Student: A leucine lies exposed on a helix of the bacteriocin immunity protein from Companilactobacillus, in a site rimmed with charged residues. This target's sequence is: MDKNELMKLIDNAAQDENVKNDQGLFSALLLAYKNLDDGKEFRDVVRKLGGVISTYLMTHQYKAPNDLMVLAKAVQADDQKFWKGTGISHLFW

The starting design, a 67-residue minibinder, is: SPEEEREKSERFAELLREGISKNKVLLLGPPEEHRKAGLTPEQIRQFIVAGTAALEDTERRLAAAAQ

Computed backbone of the complex, before any changes:
Amino acid sequence: MDKNELMKLIDNAAQDENVKNDQGLFSALLLAYKNLDDGKEFRDVVRKLGGVISTYLMTHQYKAPNDLMVLAKAVQADDQKFWKGTGISHLFW
Amino acid sequence: SPEEEREKSERFAELLREGISKNKVLLLGPPEEHRKAGLTPEQIRQFIVAGTAALEDTERRLAAAAQ
Repeated sequence: MDKNELMKLIDNAAQDENVKNDQGLFSALLLAYKNLDDGKEFRDVVRKLGGVISTYLMTHQYKAPNDLMVLAKAVQADDQKFWKGTGISHLFW
Repeated sequence: SPEEEREKSERFAELLREGISKNKVLLLGPPEEHRKAGLTPEQIRQFIVAGTAALEDTERRLAAAAQ
């Protein structure tokens, strides 16, 4: 997955009204988008984003809007080591 | 394509305006609302600063592309 593809997935997730209502998640998505556009280290952005998404999933009974789940799946594929530690990697098999 | 890049920048600018507005409202509210959102006042302020700078940068790019 390249940065332009990730930025598109972030933009799609950020449009969802449930995502916008989670101010921590929404803020993190917007900053991740800007950091990618600025050329920040791709893996650092993906790692931070994975942490925020996993927190959202754990606090929402692993239920999330479709566009956020698409983003979560893409982030998990790029950093499988992180997601193994969260215990949710089986949701994306 | 130049049109696709412009549309992405316009959408992102709108998202940034919305995020900045929500964080400003949150910052003015009581600490309980900050904790419910899972944010510290420092994180809220940091987003307002960083988001405002990002919005200004995005608007500059849109203005330059429109000339």

How does the binder meet that leucine?

Tutor: The leucine is target L30, and it touches F12 and L15, plus L16, from binder helix 1, and F47 from helix 3. Around them, binder R11, E18, D57 and R61 form salt bridges with target D11, K20, K34 and D37, respectively. All structures and effects here come from computation, not from experiment.

Student: The first trial is A50->E in helix 3, where the alanine only grazes target L31. What consequence does it have for binding?

Tutor: Predicted binding becomes much stronger, so this variant becomes the parent, the design on which further mutations are made. E50 also just brushes L31, and the contacts don't explain the gain.

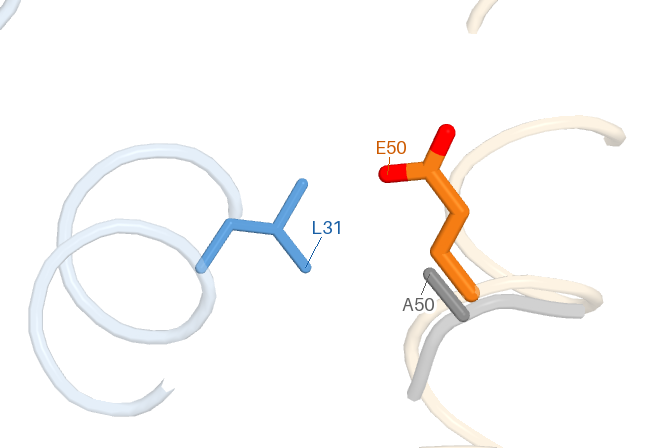
A50->E beside target L31, with the old side chain gray, the new one orange and target residues blue. Only one of the repeated predictions is pictured each time, with dashes for its possible hydrogen bonds; the text counts only contacts that most of the models share.

Student: In this parent, K22 of helix 1 rests against target F26. Does the K22->D variant bind more tightly or more loosely?

Tutor: Far more loosely, by prediction, and no reliable bound arrangement emerges. Aspartate may be too short to reach F26, and it reverses the charge.

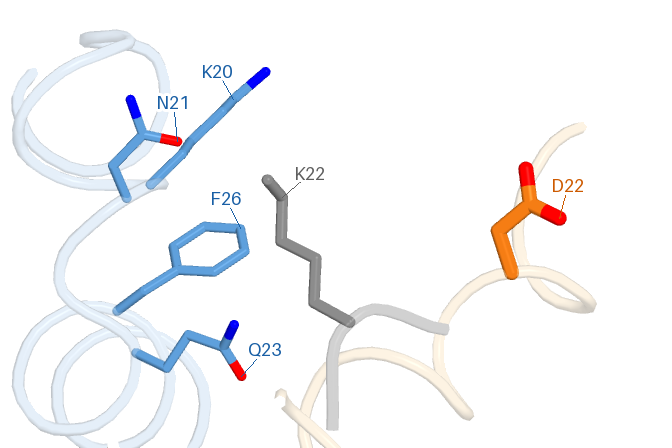
K22->D placed on the parent's pose, near target K20, N21, Q23 and F26.

Student: Binder L26, in helix 1, touches target Q23. Estimate whether L26->Y improves, impairs or maintains binding.

Tutor: It likely impairs it. The tyrosine still meets Q23, and binder E50 now settles against target L31, so the contacts offer no clear cause.

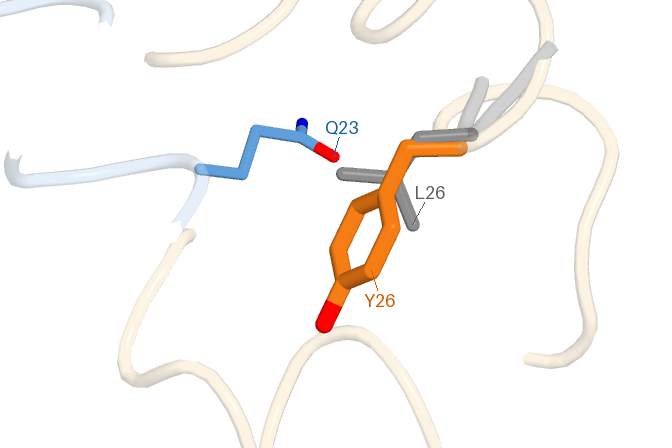
L26->Y next to target Q23.

Student: E18 in helix 1 lies against target K20 and F26 and forms a salt bridge with that lysine. Is binding impaired by E18->Q?

Tutor: Yes, the prediction is a severe loss, with no dependable placement of the binder. Glutamine has nearly the same shape but no charge, which suggests that the salt bridge matters.

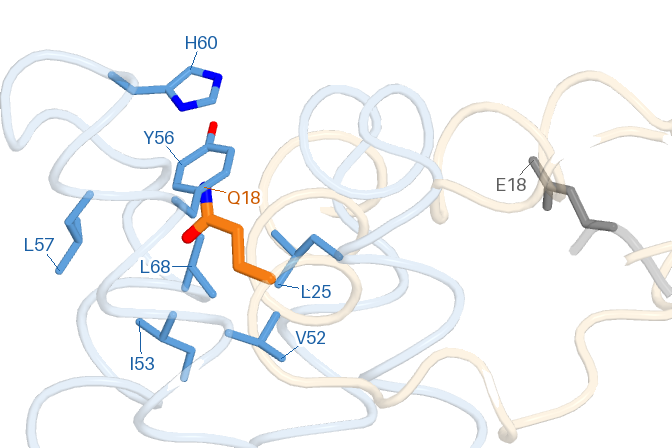
E18->Q overlaid on the parent's pose, with target residues including L25, V52, Y56 and H60.

Student: A54 in helix 3 sits against target K34. What is the expected affinity change for A54->V?

Tutor: A large decrease, and the modelled complex becomes uncertain. Valine branches close to the backbone, so it may crowd K34, and it suits a helix less well than alanine does.

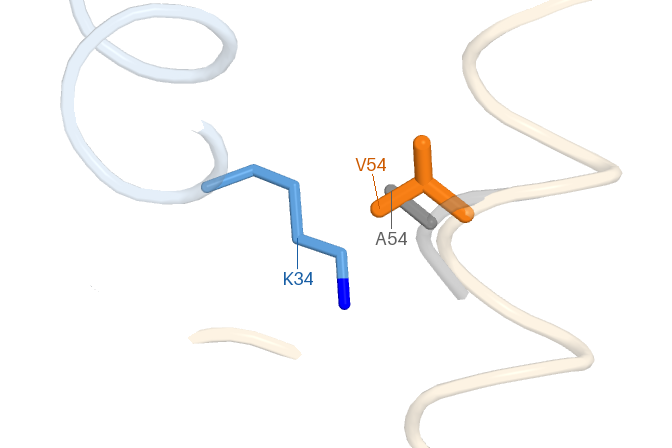
A54->V beside target K34.

Student: L39, in a binder loop, covers target Q23 and G24. What does L39->Y do to binding?

Tutor: Predicted binding is essentially unchanged, and the parent keeps leucine. Tyrosine holds both contacts and adds a hydrogen bond to target S27, while binder L15 loses touch with target Q15. The new bond may do little more than replace one with water.

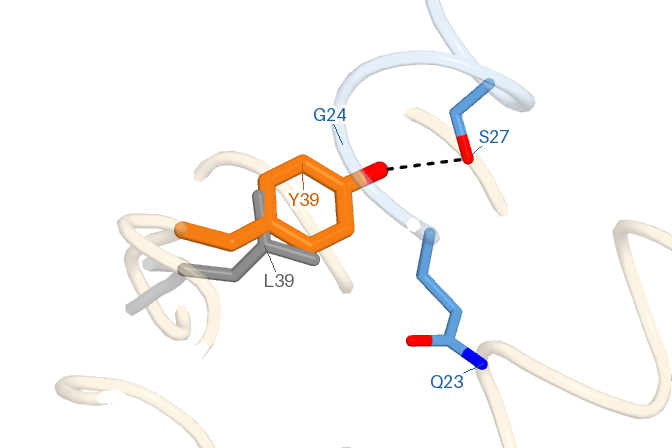
L39->Y with target Q23, G24 and S27.

Student: F47 in helix 3 spans target S27, L30 and L31. Is the F47->Y variant a tighter or looser binder than the parent?

Tutor: It is predicted to be much looser, and no convincing complex forms. The only addition is a hydroxyl, which probably lacks room or a hydrogen-bonding partner on this largely nonpolar patch.

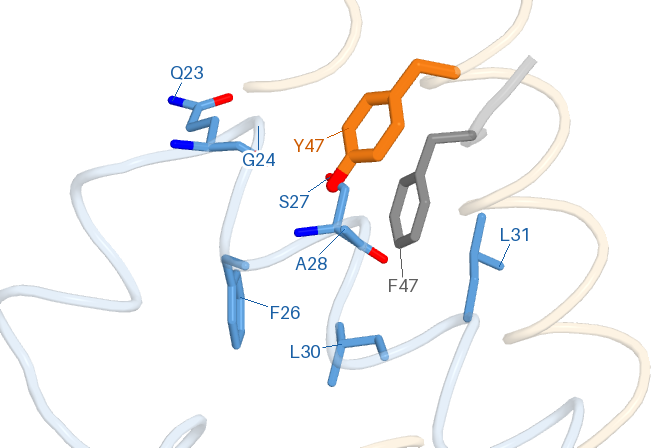
F47->Y set on the parent's pose, among target residues including F26, S27, L30 and L31.

Student: L16 in helix 1 leans on target L30. Would you estimate that L16->E improves, impairs or maintains binding?

Tutor: It likely impairs it greatly, leaving the binder's position unresolved. A carboxylate next to L30 would presumably give up water without finding a charge to pair with.

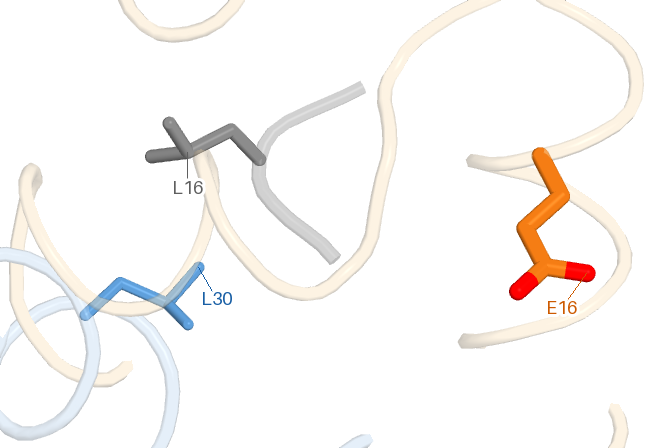
L16->E superimposed on the parent's pose, beside target L30.

Student: Back at binder K22, which touches target F26, is binding impaired by K22->M?

Tutor: No, it is predicted to be preserved, and the parent stays as it is. Methionine reaches target Q23 as well as F26, while binder L15 and E18 lose their packing against target Q15 and K20, respectively. A long, flexible side chain seems to serve here without a positive charge.

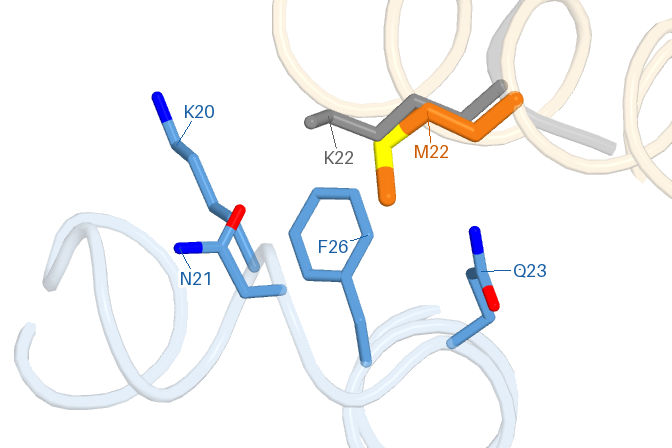
K22->M near target K20, N21, Q23 and F26.

Student: F12 in helix 1 nestles against target L30, Y33 and K34. What affinity change is expected for F12->A?

Tutor: A large decrease. Alanine keeps only Y33, binder L15 leaves target A14 and Q15, and binder R11 also leaves Q15. Binder K8 picks up target N4 and M7, while binder E5 nears the like charge of target D37. Losing the ring apparently uncovers the central leucine and lets the helix shift.

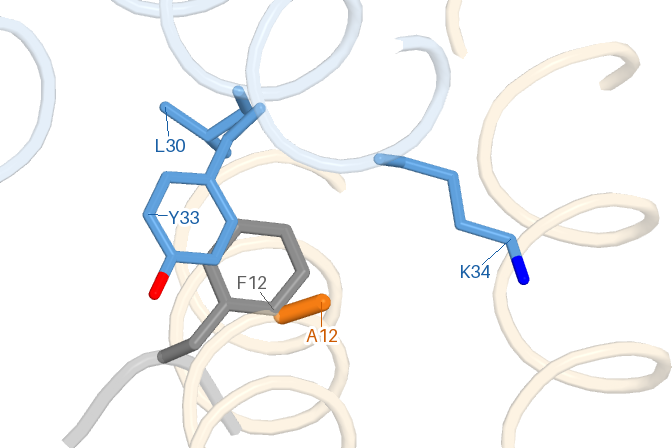
F12->A facing target L30, Y33 and K34.

Student: K22->W puts a large ring in place of the binder lysine that meets target F26. What is the consequence?

Tutor: Computed binding becomes much weaker. Tryptophan lies against target K20 and Q23 but no longer touches F26. Its rigid bulk probably cannot follow the path that a slender chain takes to that residue.

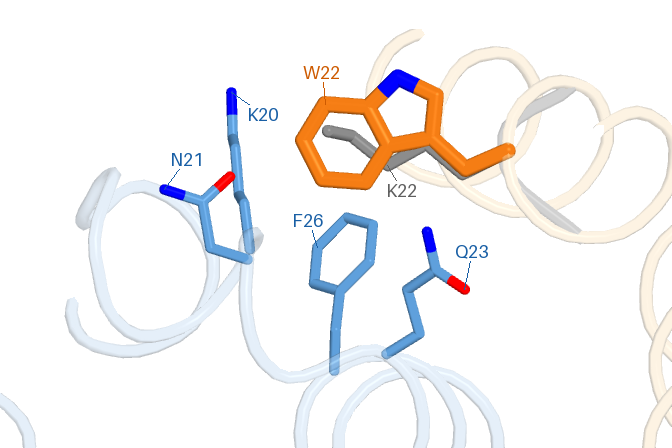
K22->W with target K20, N21, Q23 and F26.

Student: A54->E places an acid where the binder's alanine touches target K34. Does this variant bind more tightly or more loosely?

Tutor: Much more loosely, the prediction says, with no trustworthy docked structure. Although glutamate could in principle pair with lysine, this result and the valine one suggest too little room. Nearby binder E50 and D57 may also repel another acid.

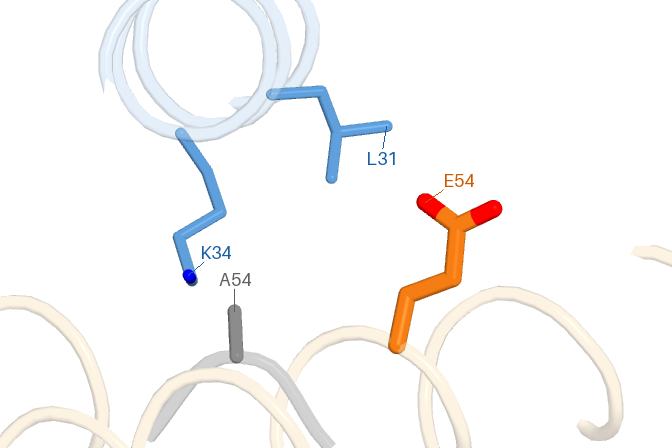
A54->E placed on the parent's pose, near target L31 and K34.

Student: F12->M swaps the binder ring on target L30, Y33 and K34 for a flexible nonpolar chain. What is your estimate for binding?

Tutor: It is likely impaired, and badly. Methionine touches target Y33, K34 and D37 but misses L30. Binder L15 loses target A14, though binder E50 gains target L31. Alanine loses L30 and A14 too, so the ring's shape seems to matter beyond its being hydrophobic.

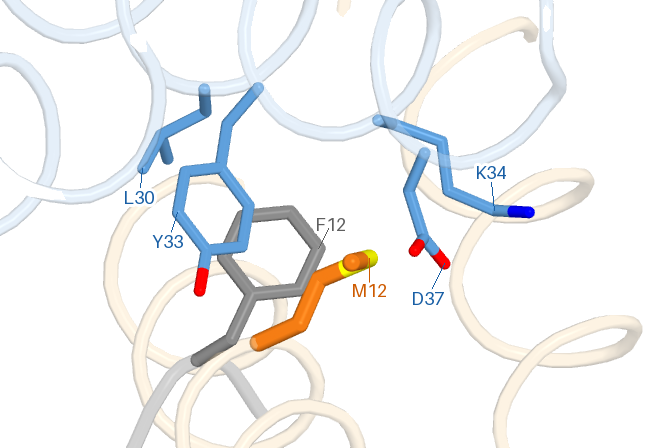
F12->M beside target L30, Y33, K34 and D37.

Student: The parent still has K22 against target F26. Is binding impaired by K22->Q?

Tutor: Not at all; predicted binding is enhanced, and this variant becomes the parent, carrying E50 with it. Glutamine keeps F26, touches target Q23 and hydrogen-bonds to the backbone of target K20. Lysine makes those last two contacts in the starting design, but not after A50->E. Glutamine probably gains by combining a slim chain, like methionine's, with an amide that can bond to the backbone.

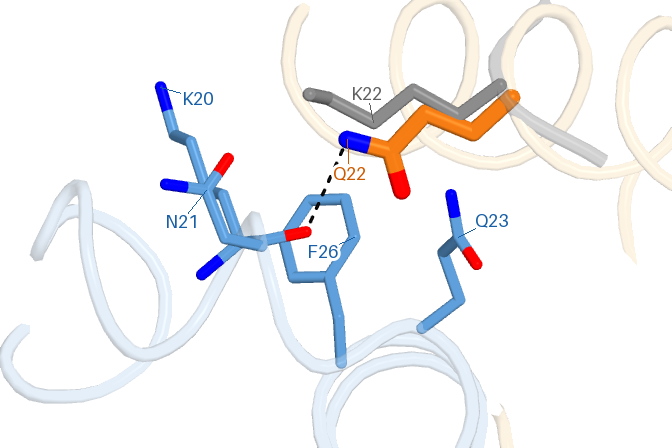
K22->Q among target K20, N21, Q23 and F26.

Student: What is the expected affinity change for F47->L, at the binder ring that covers target S27, L30 and L31?

Tutor: A large decrease. Leucine reaches only S27. Binder E50 gains target L31, but binder R11, Q22 and L39 lose target Q15, Q23 and G24, respectively. Taken with the tyrosine result, this suggests a close fit for phenylalanine, long enough to cover both target leucines and free of a polar tip.

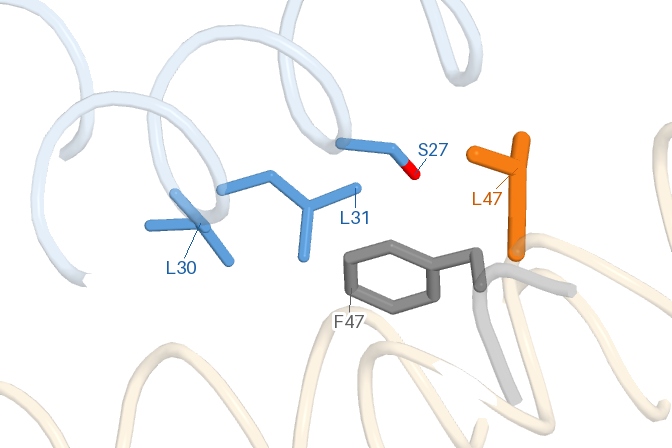
F47->L facing target S27, L30 and L31.

Student: Binder E18 pairs with target K20 and rests on target F26. What consequence does E18->K have?

Tutor: Predicted binding becomes far weaker, and the binder cannot be placed with confidence. Lysine probably turns attraction to K20 into repulsion. Since neutral glutamine also fares poorly, the negative charge itself appears to be needed.

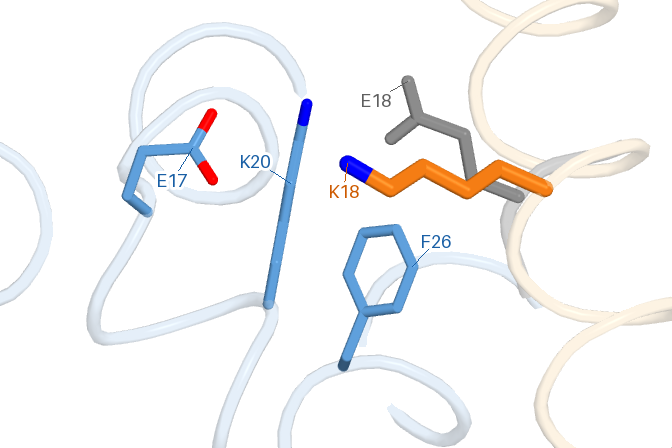
E18->K overlaid on the parent's pose, near target E17, K20 and F26.

Student: Which design is best overall?

Tutor: The one with A50->E and K22->Q, which has a confidently modelled interface and is predicted to bind far better than the start. Its sequence is: SPEEEREKSERFAELLREGISQNKVLLLGPPEEHRKAGLTPEQIRQFIVEGTAALEDTERRLAAAAQ

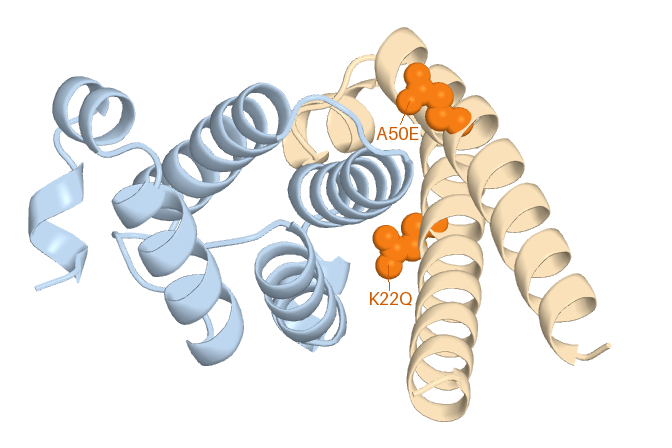
The final complex, with the target pale blue, the binder pale orange, and the side chains from A50->E and K22->Q as orange spheres.

Student: What does this target want from a binder?

Tutor: The predictions favor a closely fitted nonpolar cover over target L30, with phenylalanine at binder positions 12 and 47 and leucine at 16. Binder L15 belongs to that cluster too, though no trial tests it. At the rim, they favor glutamate at 18 for target K20, a small alanine at 54 against target K34, and glutamine at 22 to reach both target F26 and the backbone of K20. Glutamate at 50 is strongly favored, for reasons the contacts leave open. Binder loop position 39 accepts leucine or tyrosine, whereas position 26 does better with leucine.

The predictions argue against shrinking either phenylalanine, adding a hydroxyl at 47 or putting an acid at 16. They also disfavor enlarging position 54, removing or reversing the charge at 18, and placing a short acid or a bulky ring at 22.